# Side-chain preferences of a minibinder against Nosema HD-11

A phenylalanine stands out at the end of a stretch rich in alanine and leucine on the first helix of the target, homeobox protein HD-11 from Nosema. A 64-residue minibinder initially covers this stretch with two helices and three strands. All structures and outcomes here are computed predictions, and real binding may differ.

Target sequence: MNDIVYEAALGLLKLFYSNNESQTKRNKLQTSVLHSMFDITNYPSSSTQIDLSILLKMQIKSVKIWFQNARQQRRKKMSFKREKETGPYEMVDVPIPLILEKIREINKQQ

Starting binder sequence: SEEEAFERFRRAAYEIIRDVGLPVDLEAYLDREKGEIRVRMRNLSDPSQPPKYLRYRVEKFMAQ

Modelled complex:
Amino acid sequence: MNDIVYEAALGLLKLFYSNNESQTKRNKLQTSVLHSMFDITNYPSSSTQIDLSILLKMQIKSVKIWFQNARQQRRKKMSFKREKETGPYEMVDVPIPLILEKIREINKQQ
Amino acid sequence: SEEEAFERFRRAAYEIIRDVGLPVDLEAYLDREKGEIRVRMRNLSDPSQPPKYLRYRVEKFMAQ
């Protein structure tokens, strides 16, 4: 569970940024972080997706589409089609400190 | 304590700024008389913008 101070600090920075431009070009850092998140969960919660959009400076729709595409590609890669499921999927909250840890790790690899 | 809550907030804010590489100058202090964390944020990428000033009741973070 996120310490509330991280959510407060992130919300403060969101207020600081303009979110009005769609960025269709993703840098390598953004993609690496998103892959790391996908390894943790294929179904990040809405809250986690918002956190990712702010931290990666991406439009929220882009984050959502990225995860949708990643799930589709995983199914094709495994040559095994999952049965179509009806009903709720369990959405996972990823703590902001863990997202920051992955950002730090990827930055060090440069 | 109020100081511990303030330090947790300050650390989290600086970690986000540092790790993401945000162009933000953040100054924060604890106003113990009012029980408030006071924050000044300046956009370093557009110095013509005035700083933003925000206040948080520190007690909001003490229930951790």

Each design is made from, and compared with, the current lead, at first the starting binder. Residues belong to the binder unless marked as the target's.

## The interface rim and the second strand

The first design is R18F+D19N+F61M. Arg18 lies near the like charge of target Arg104, Asp19 forms a salt bridge with that arginine, and Phe61, in the second helix, touches target Val5 and Ala8. Predicted affinity is lower, and the binder has no reliable placement. Losing the salt bridge may outweigh any relief of repulsion, although the mutations cannot be separated.

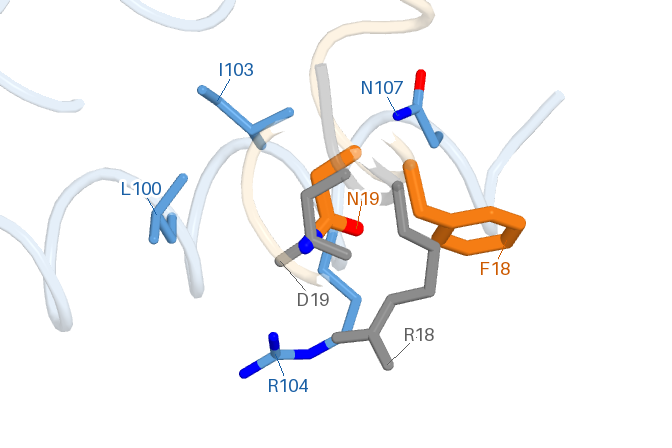
D19N and R18F near target Arg104 and Asn107, with old side chains in gray, new ones in orange and target residues in blue. In every panel, a dashed line is a polar contact in that particular model; a bond that most other predictions lack is treated as absent in the text.

V20H+M41F changes Val20, a first-helix residue that grazes target Leu55, Leu100 and Ile103, and Met41, which reaches from the second strand to target Leu12 and Phe16. The pair is predicted to impair binding. No clear binding mode emerges, perhaps because rings are too bulky for these spaces.

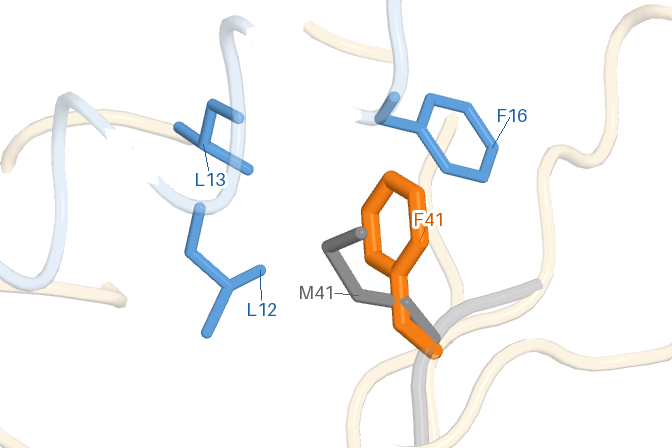
M41F, laid onto the earlier pose, beside target Leu12, Leu13 and Phe16.

M41Q+N43I+F61H replaces Met41 and Asn43, both against target Phe16, and Phe61, beside target Val5 and Ala8. It is predicted to be damaging and leaves the interface uncertain. Glutamine and histidine may be too polar for the hydrocarbon surfaces they would face.

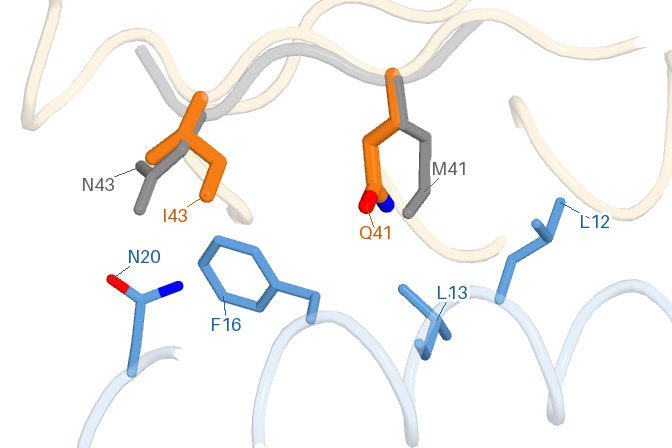
M41Q and N43I with target Leu12, Leu13, Phe16 and Asn20.

P23E alters a loop proline that only brushes target Phe16. Predicted affinity is essentially unchanged, and the starting binder remains the current lead. Glutamate makes the same marginal contact, which suggests that its charge can stay in solvent.

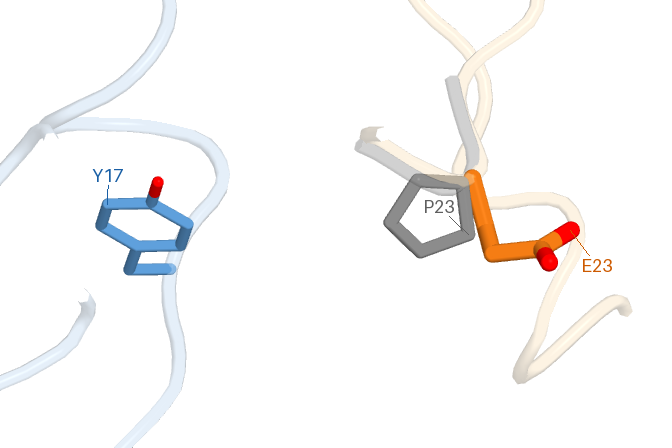
P23E near target Tyr17.

## The first helix and the neighbouring sheet

In A12R+L22N+P23R, the original Ala12 rests against target Val5 and Tyr6, loop residue Leu22 meets target Leu13 and Tyr17, and Pro23 is peripheral. The combination is predicted to impair binding, with no dependable docking. Arginine may not fit the alanine's space, and asparagine would give up leucine's hydrophobic surface.

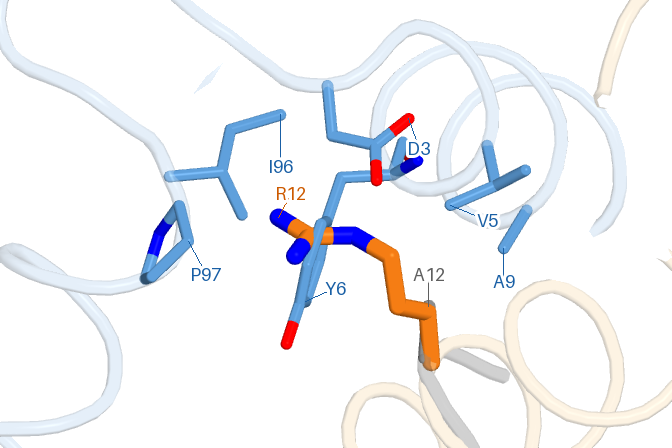
A12R, superimposed on the earlier pose, near target Val5, Tyr6 and Ala9.

I16V removes one carbon from Ile16, which sits on the first helix among target Ala9, Leu10, Leu13 and Leu100. Predicted affinity falls, and the new contacts cannot be assigned. With the neighbours it has at this stage, valine probably underfills the hydrophobic patch.

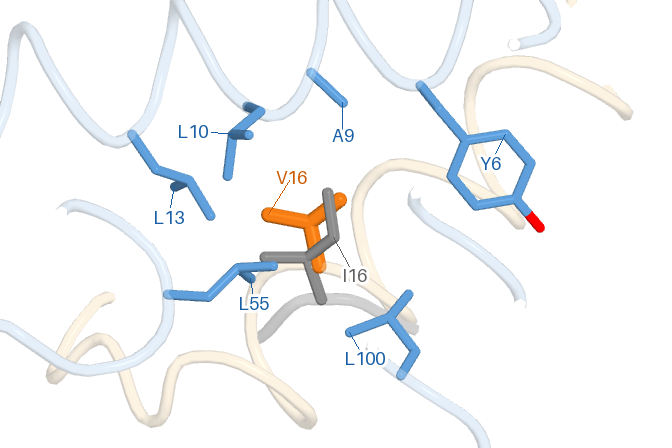
I16V, placed on the earlier pose, among target Ala9, Leu10, Leu13 and Leu100.

F9A takes away a first-helix ring that covers target Val5, Ala8 and Ala9. The mutation is predicted to be damaging, and the binder's position becomes unclear. The small target alanines leave a shallow hollow that another alanine is probably too short to fill.

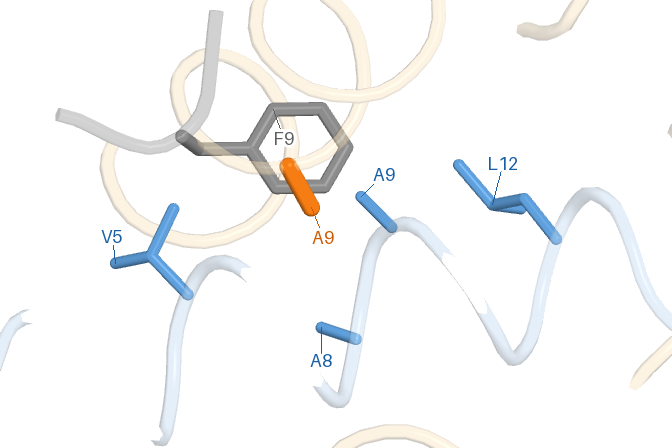
F9A opposite target Val5, Ala8, Ala9 and Leu12.

A13V+V24L+L54K spans helix and sheet. Ala13 scarcely reaches target Ala9, Val24 on the first strand touches target Phe16, and Leu54 on the third meets target Leu12 and Leu15. Predicted affinity is higher, and this design becomes the current lead. Val13 now sits against target Ala9, Leu24 retains target Phe16, and Lys54 retains target Leu12. Tyr56 gains a hydrogen bond to the backbone of target Ala8, while Phe9 leaves target Val5 and Ala8. The larger aliphatic residues may close gaps, but no single mutation can be credited.

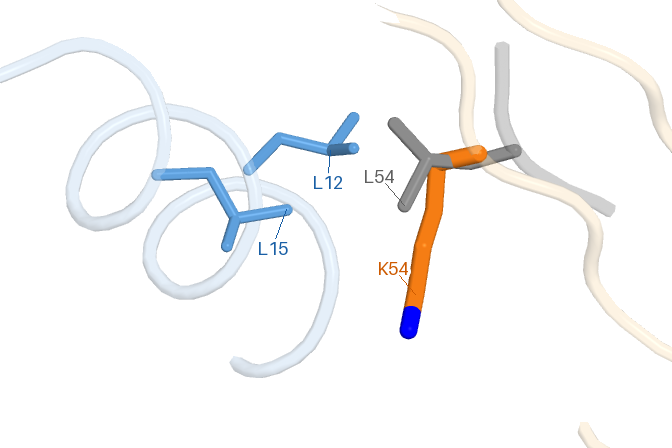
L54K beside target Leu12 and Leu15.

F9Y+L22F+Q64F alters Phe9, now against target Leu12, Leu22, against target Leu13 and Tyr17, and the terminal Gln64, which has no lasting contact. Predicted affinity is much lower, and the complex is poorly defined. Burying the tyrosine hydroxyl or crowding the loop with a ring could be responsible.

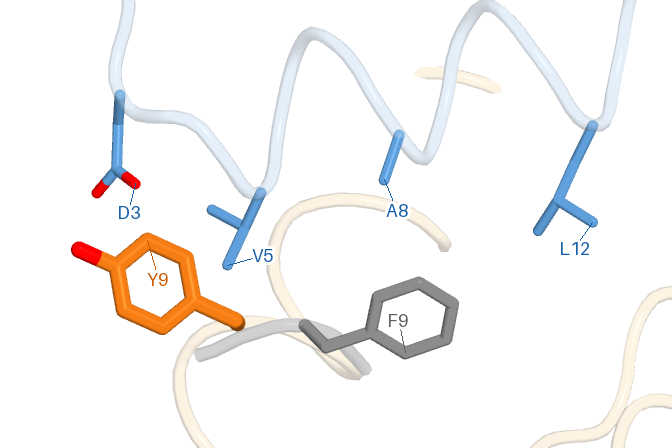
F9Y, overlaid on the earlier pose, near target Val5, Ala8 and Leu12.

## Around target Asn107 and Phe16

V20A+M41A shortens Val20, loosely adjacent to target Leu55, Leu100 and Ile103, and Met41, now touching target Leu12. The design is predicted to improve binding, and both alanines are carried forward. The binder shifts: Ala20 makes a backbone hydrogen bond to target Asn107, Ala41 meets target Phe16, Leu24 reaches target Leu12, and Phe9 returns to target Ala8. Smaller side chains may let the surfaces settle together, offsetting the loss of a salt bridge between Arg8 and target Asp3.

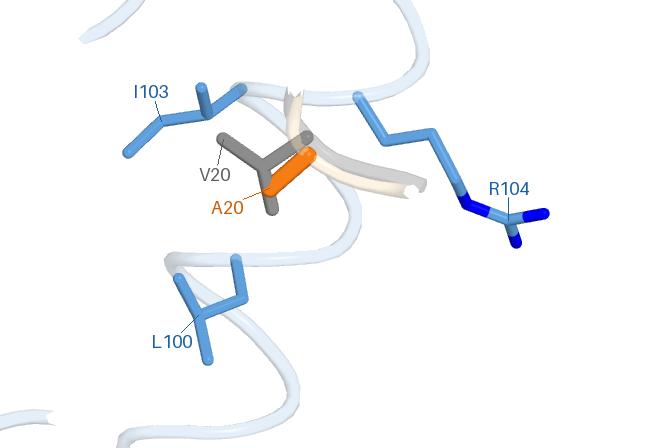
V20A near target Leu100, Ile103 and Arg104, with the old binder laid onto the new pose.

R42K+N43H+Y56N lies wholly in the sheet. Arg42 skims target Phe16, Asn43 rests against it, and Tyr56 both touches target Ala8 and hydrogen-bonds to its backbone. The set is predicted to be severely damaging, leaving no trustworthy arrangement. Asparagine probably cannot span the distance that tyrosine covers, and histidine may crowd the target's ring.

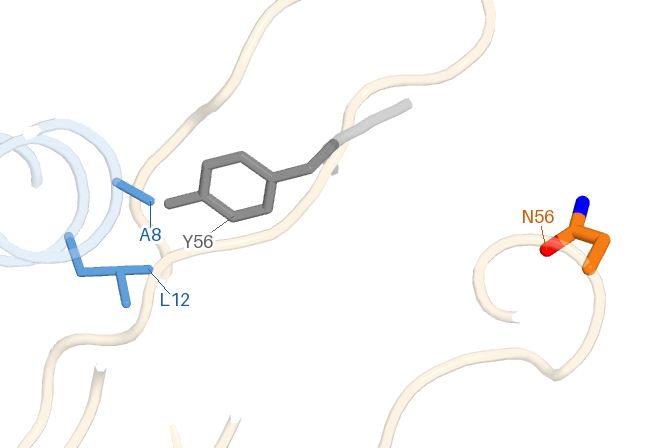
Y56N, set on the earlier pose, with target Ala8 and Leu12.

## The target's amino-terminal turns

F61I exchanges the ring lying against target Ile4 and Val5 for a branched aliphatic chain. Predicted affinity rises, so the mutation joins the current lead. Ile61 contacts target Met1 and Ile4, Gln64 also reaches target Ile4, and Val13 gains target Val5, although Tyr56 loses its hydrogen bond. The more compact side chain seems to fit this end of the target helix better.

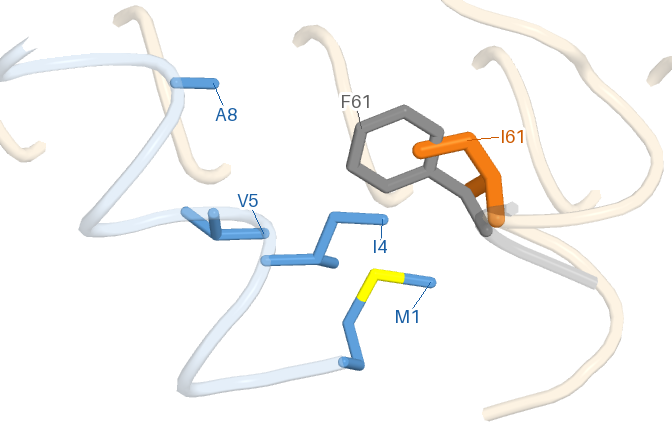
F61I among target Met1, Ile4, Val5 and Ala8.

A12P+I16V+Y56F changes Ala12, on target Val5, Ile16, on target Val5, Tyr6 and Ala9, and Tyr56, on target Ala8. Together they are predicted to be advantageous, and all are retained. Pro12 keeps target Val5, Val16 keeps target Tyr6 and Ala9, and Phe56 spans target Ala8 and Leu12. Ile17 newly engages target Ala9 and Leu13. The tyrosine hydroxyl, having lost its bond, may be dispensable. I16V alone lowers predicted affinity in the starting binder, so either its cost depends on context or the other mutations outweigh it.

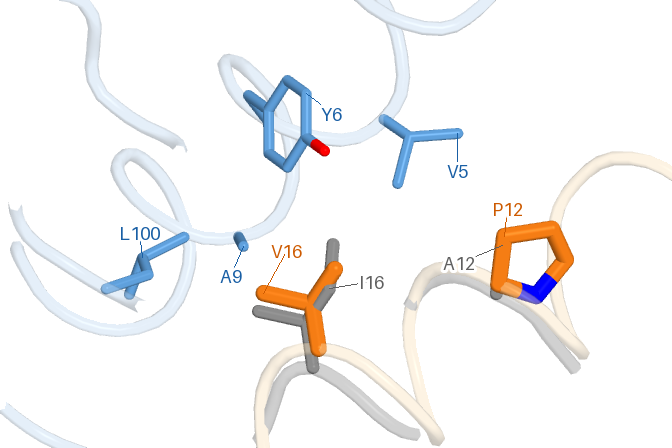
I16V and A12P facing target Val5, Tyr6, Ala9 and Leu100.

F9W+V13R+P23D replaces Phe9, now touching target Ile4 and Ala8, Val13, touching target Val5, and Pro23, which has no regular partner. Predicted affinity drops sharply, and no stable orientation is found. Tryptophan and arginine may overfill the space between the helices, with arginine also bringing charge to a nonpolar surface.

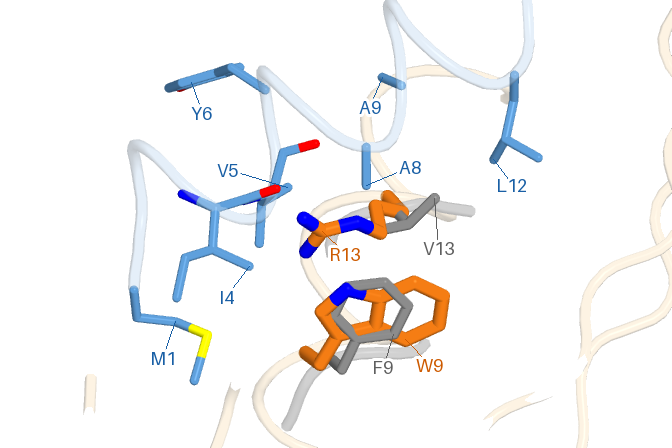
V13R and F9W, mapped onto the earlier pose, near target Ile4, Val5, Ala8 and Ala9.

## The binder's loops and the middle of the target helix

P23E+L24D+Q64N involves the unengaged Pro23, Leu24, which lies across target Leu12, Leu13 and Phe16, and Gln64, which touches target Met1 and Ile4 and hydrogen-bonds to the former's backbone. The design is predicted to impair binding greatly, and its contacts are unresolved. P23E alone is predicted to be tolerated in the starting binder, so likelier causes are a buried charge at position 24 or the shorter reach of Asn64.

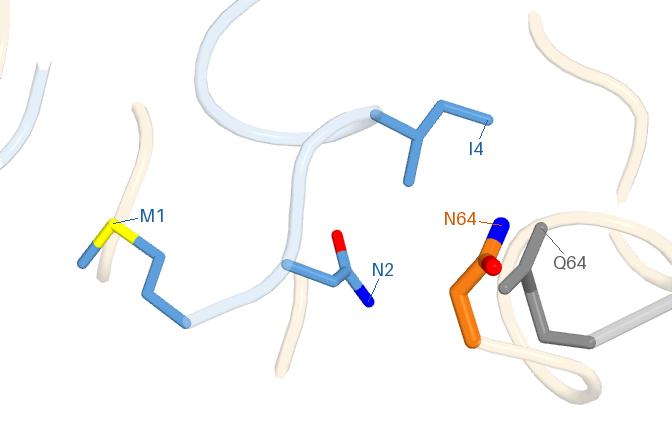
Q64N beside target Met1, Asn2 and Ile4.

A20L+N43V+Q49Y changes Ala20, with its backbone hydrogen bond to target Asn107, Asn43, against target Phe16, and loop residue Gln49, at that ring's fringe. Much lower affinity is predicted, without a credible docked structure. Leucine may prevent the close approach that alanine allows, though the other mutations could contribute.

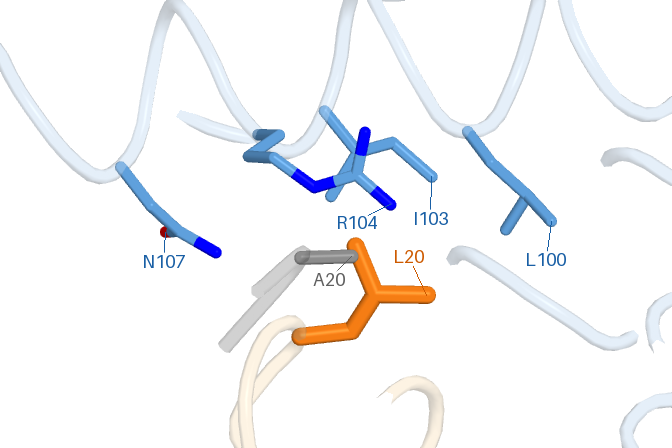
A20L near target Leu100, Ile103, Arg104 and Asn107.

In P23A+Y53D+K60G, Pro23 has no persistent contact, Tyr53 grazes target Leu15, and Lys60 just reaches target Ile4. The change is predicted to be highly damaging, and the binder cannot be placed reliably. These faint contacts do not explain the result. Aspartate in a strand and glycine in a helix may instead destabilize the binder's own fold.

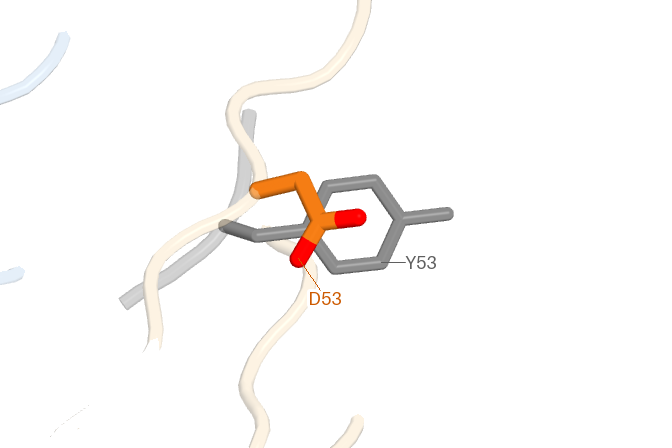
Y53D on the earlier pose, with no target residue near enough to draw.

I17F enlarges the first-helix residue lying against target Ala9 and Leu13. It is predicted to improve binding and enters the current lead. Phe17 keeps both partners and adds target Leu12, while Leu22 loses target Leu13. The broad ring probably covers this hydrophobic stretch more completely.

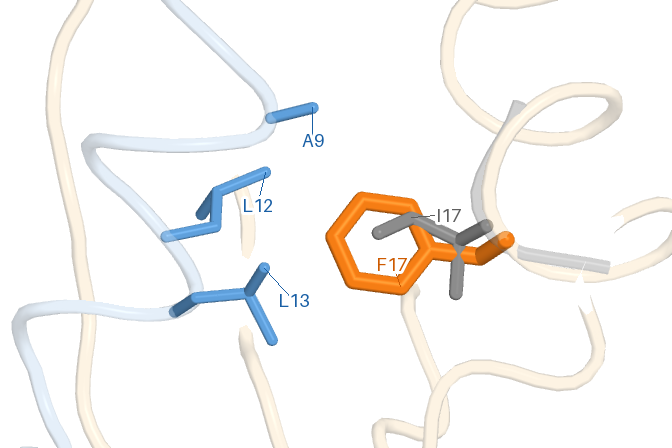
I17F against target Ala9, Leu12 and Leu13.

## The complete interface

The best design overall is A12P+A13V+I16V+I17F+V20A+V24L+M41A+L54K+Y56F+F61I. Its predicted affinity is far higher than the starting binder's, and its modelled interface is well defined.

Final binder sequence: SEEEAFERFRRPVYEVFRDAGLPLDLEAYLDREKGEIRVRARNLSDPSQPPKYKRFRVEKIMAQ

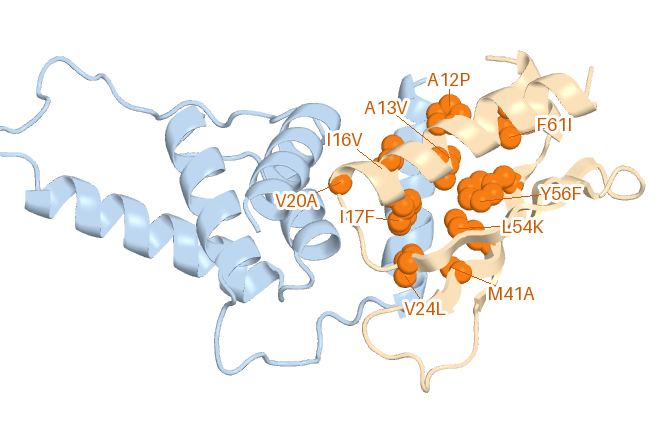
The final complex, with the target pale blue, the binder pale orange and side chains that differ from the start as orange spheres.

The predictions favor a continuous, closely fitted hydrophobic cover for the target's first helix. Phenylalanines at binder positions 9, 17 and 56 lie over target Ala8, Ala9 and Leu12, and Leu24 extends the cover to target Phe16. Leu26, Val39 and Lys54 also border target Leu12, while the polar Asn43, Gln49 and Lys52 flank target Phe16. At the other end, isoleucine is preferred to phenylalanine at position 61, where it joins Gln64 against target Met1.

Where the chains approach closely, the predictions favor compact residues: proline or alanine at position 12, valine at 13, and alanine at 20 and 41, although these preferences come from combined mutations. Position 16 suits a branched aliphatic residue whose best size may depend on its neighbours, and peripheral position 23 can accept glutamate. The predictions argue against removing the Phe9 ring and, less directly, against enlarging it, adding bulk at the compact positions, placing charge at 13 or 24, or weakening the strands and helices that support the interface.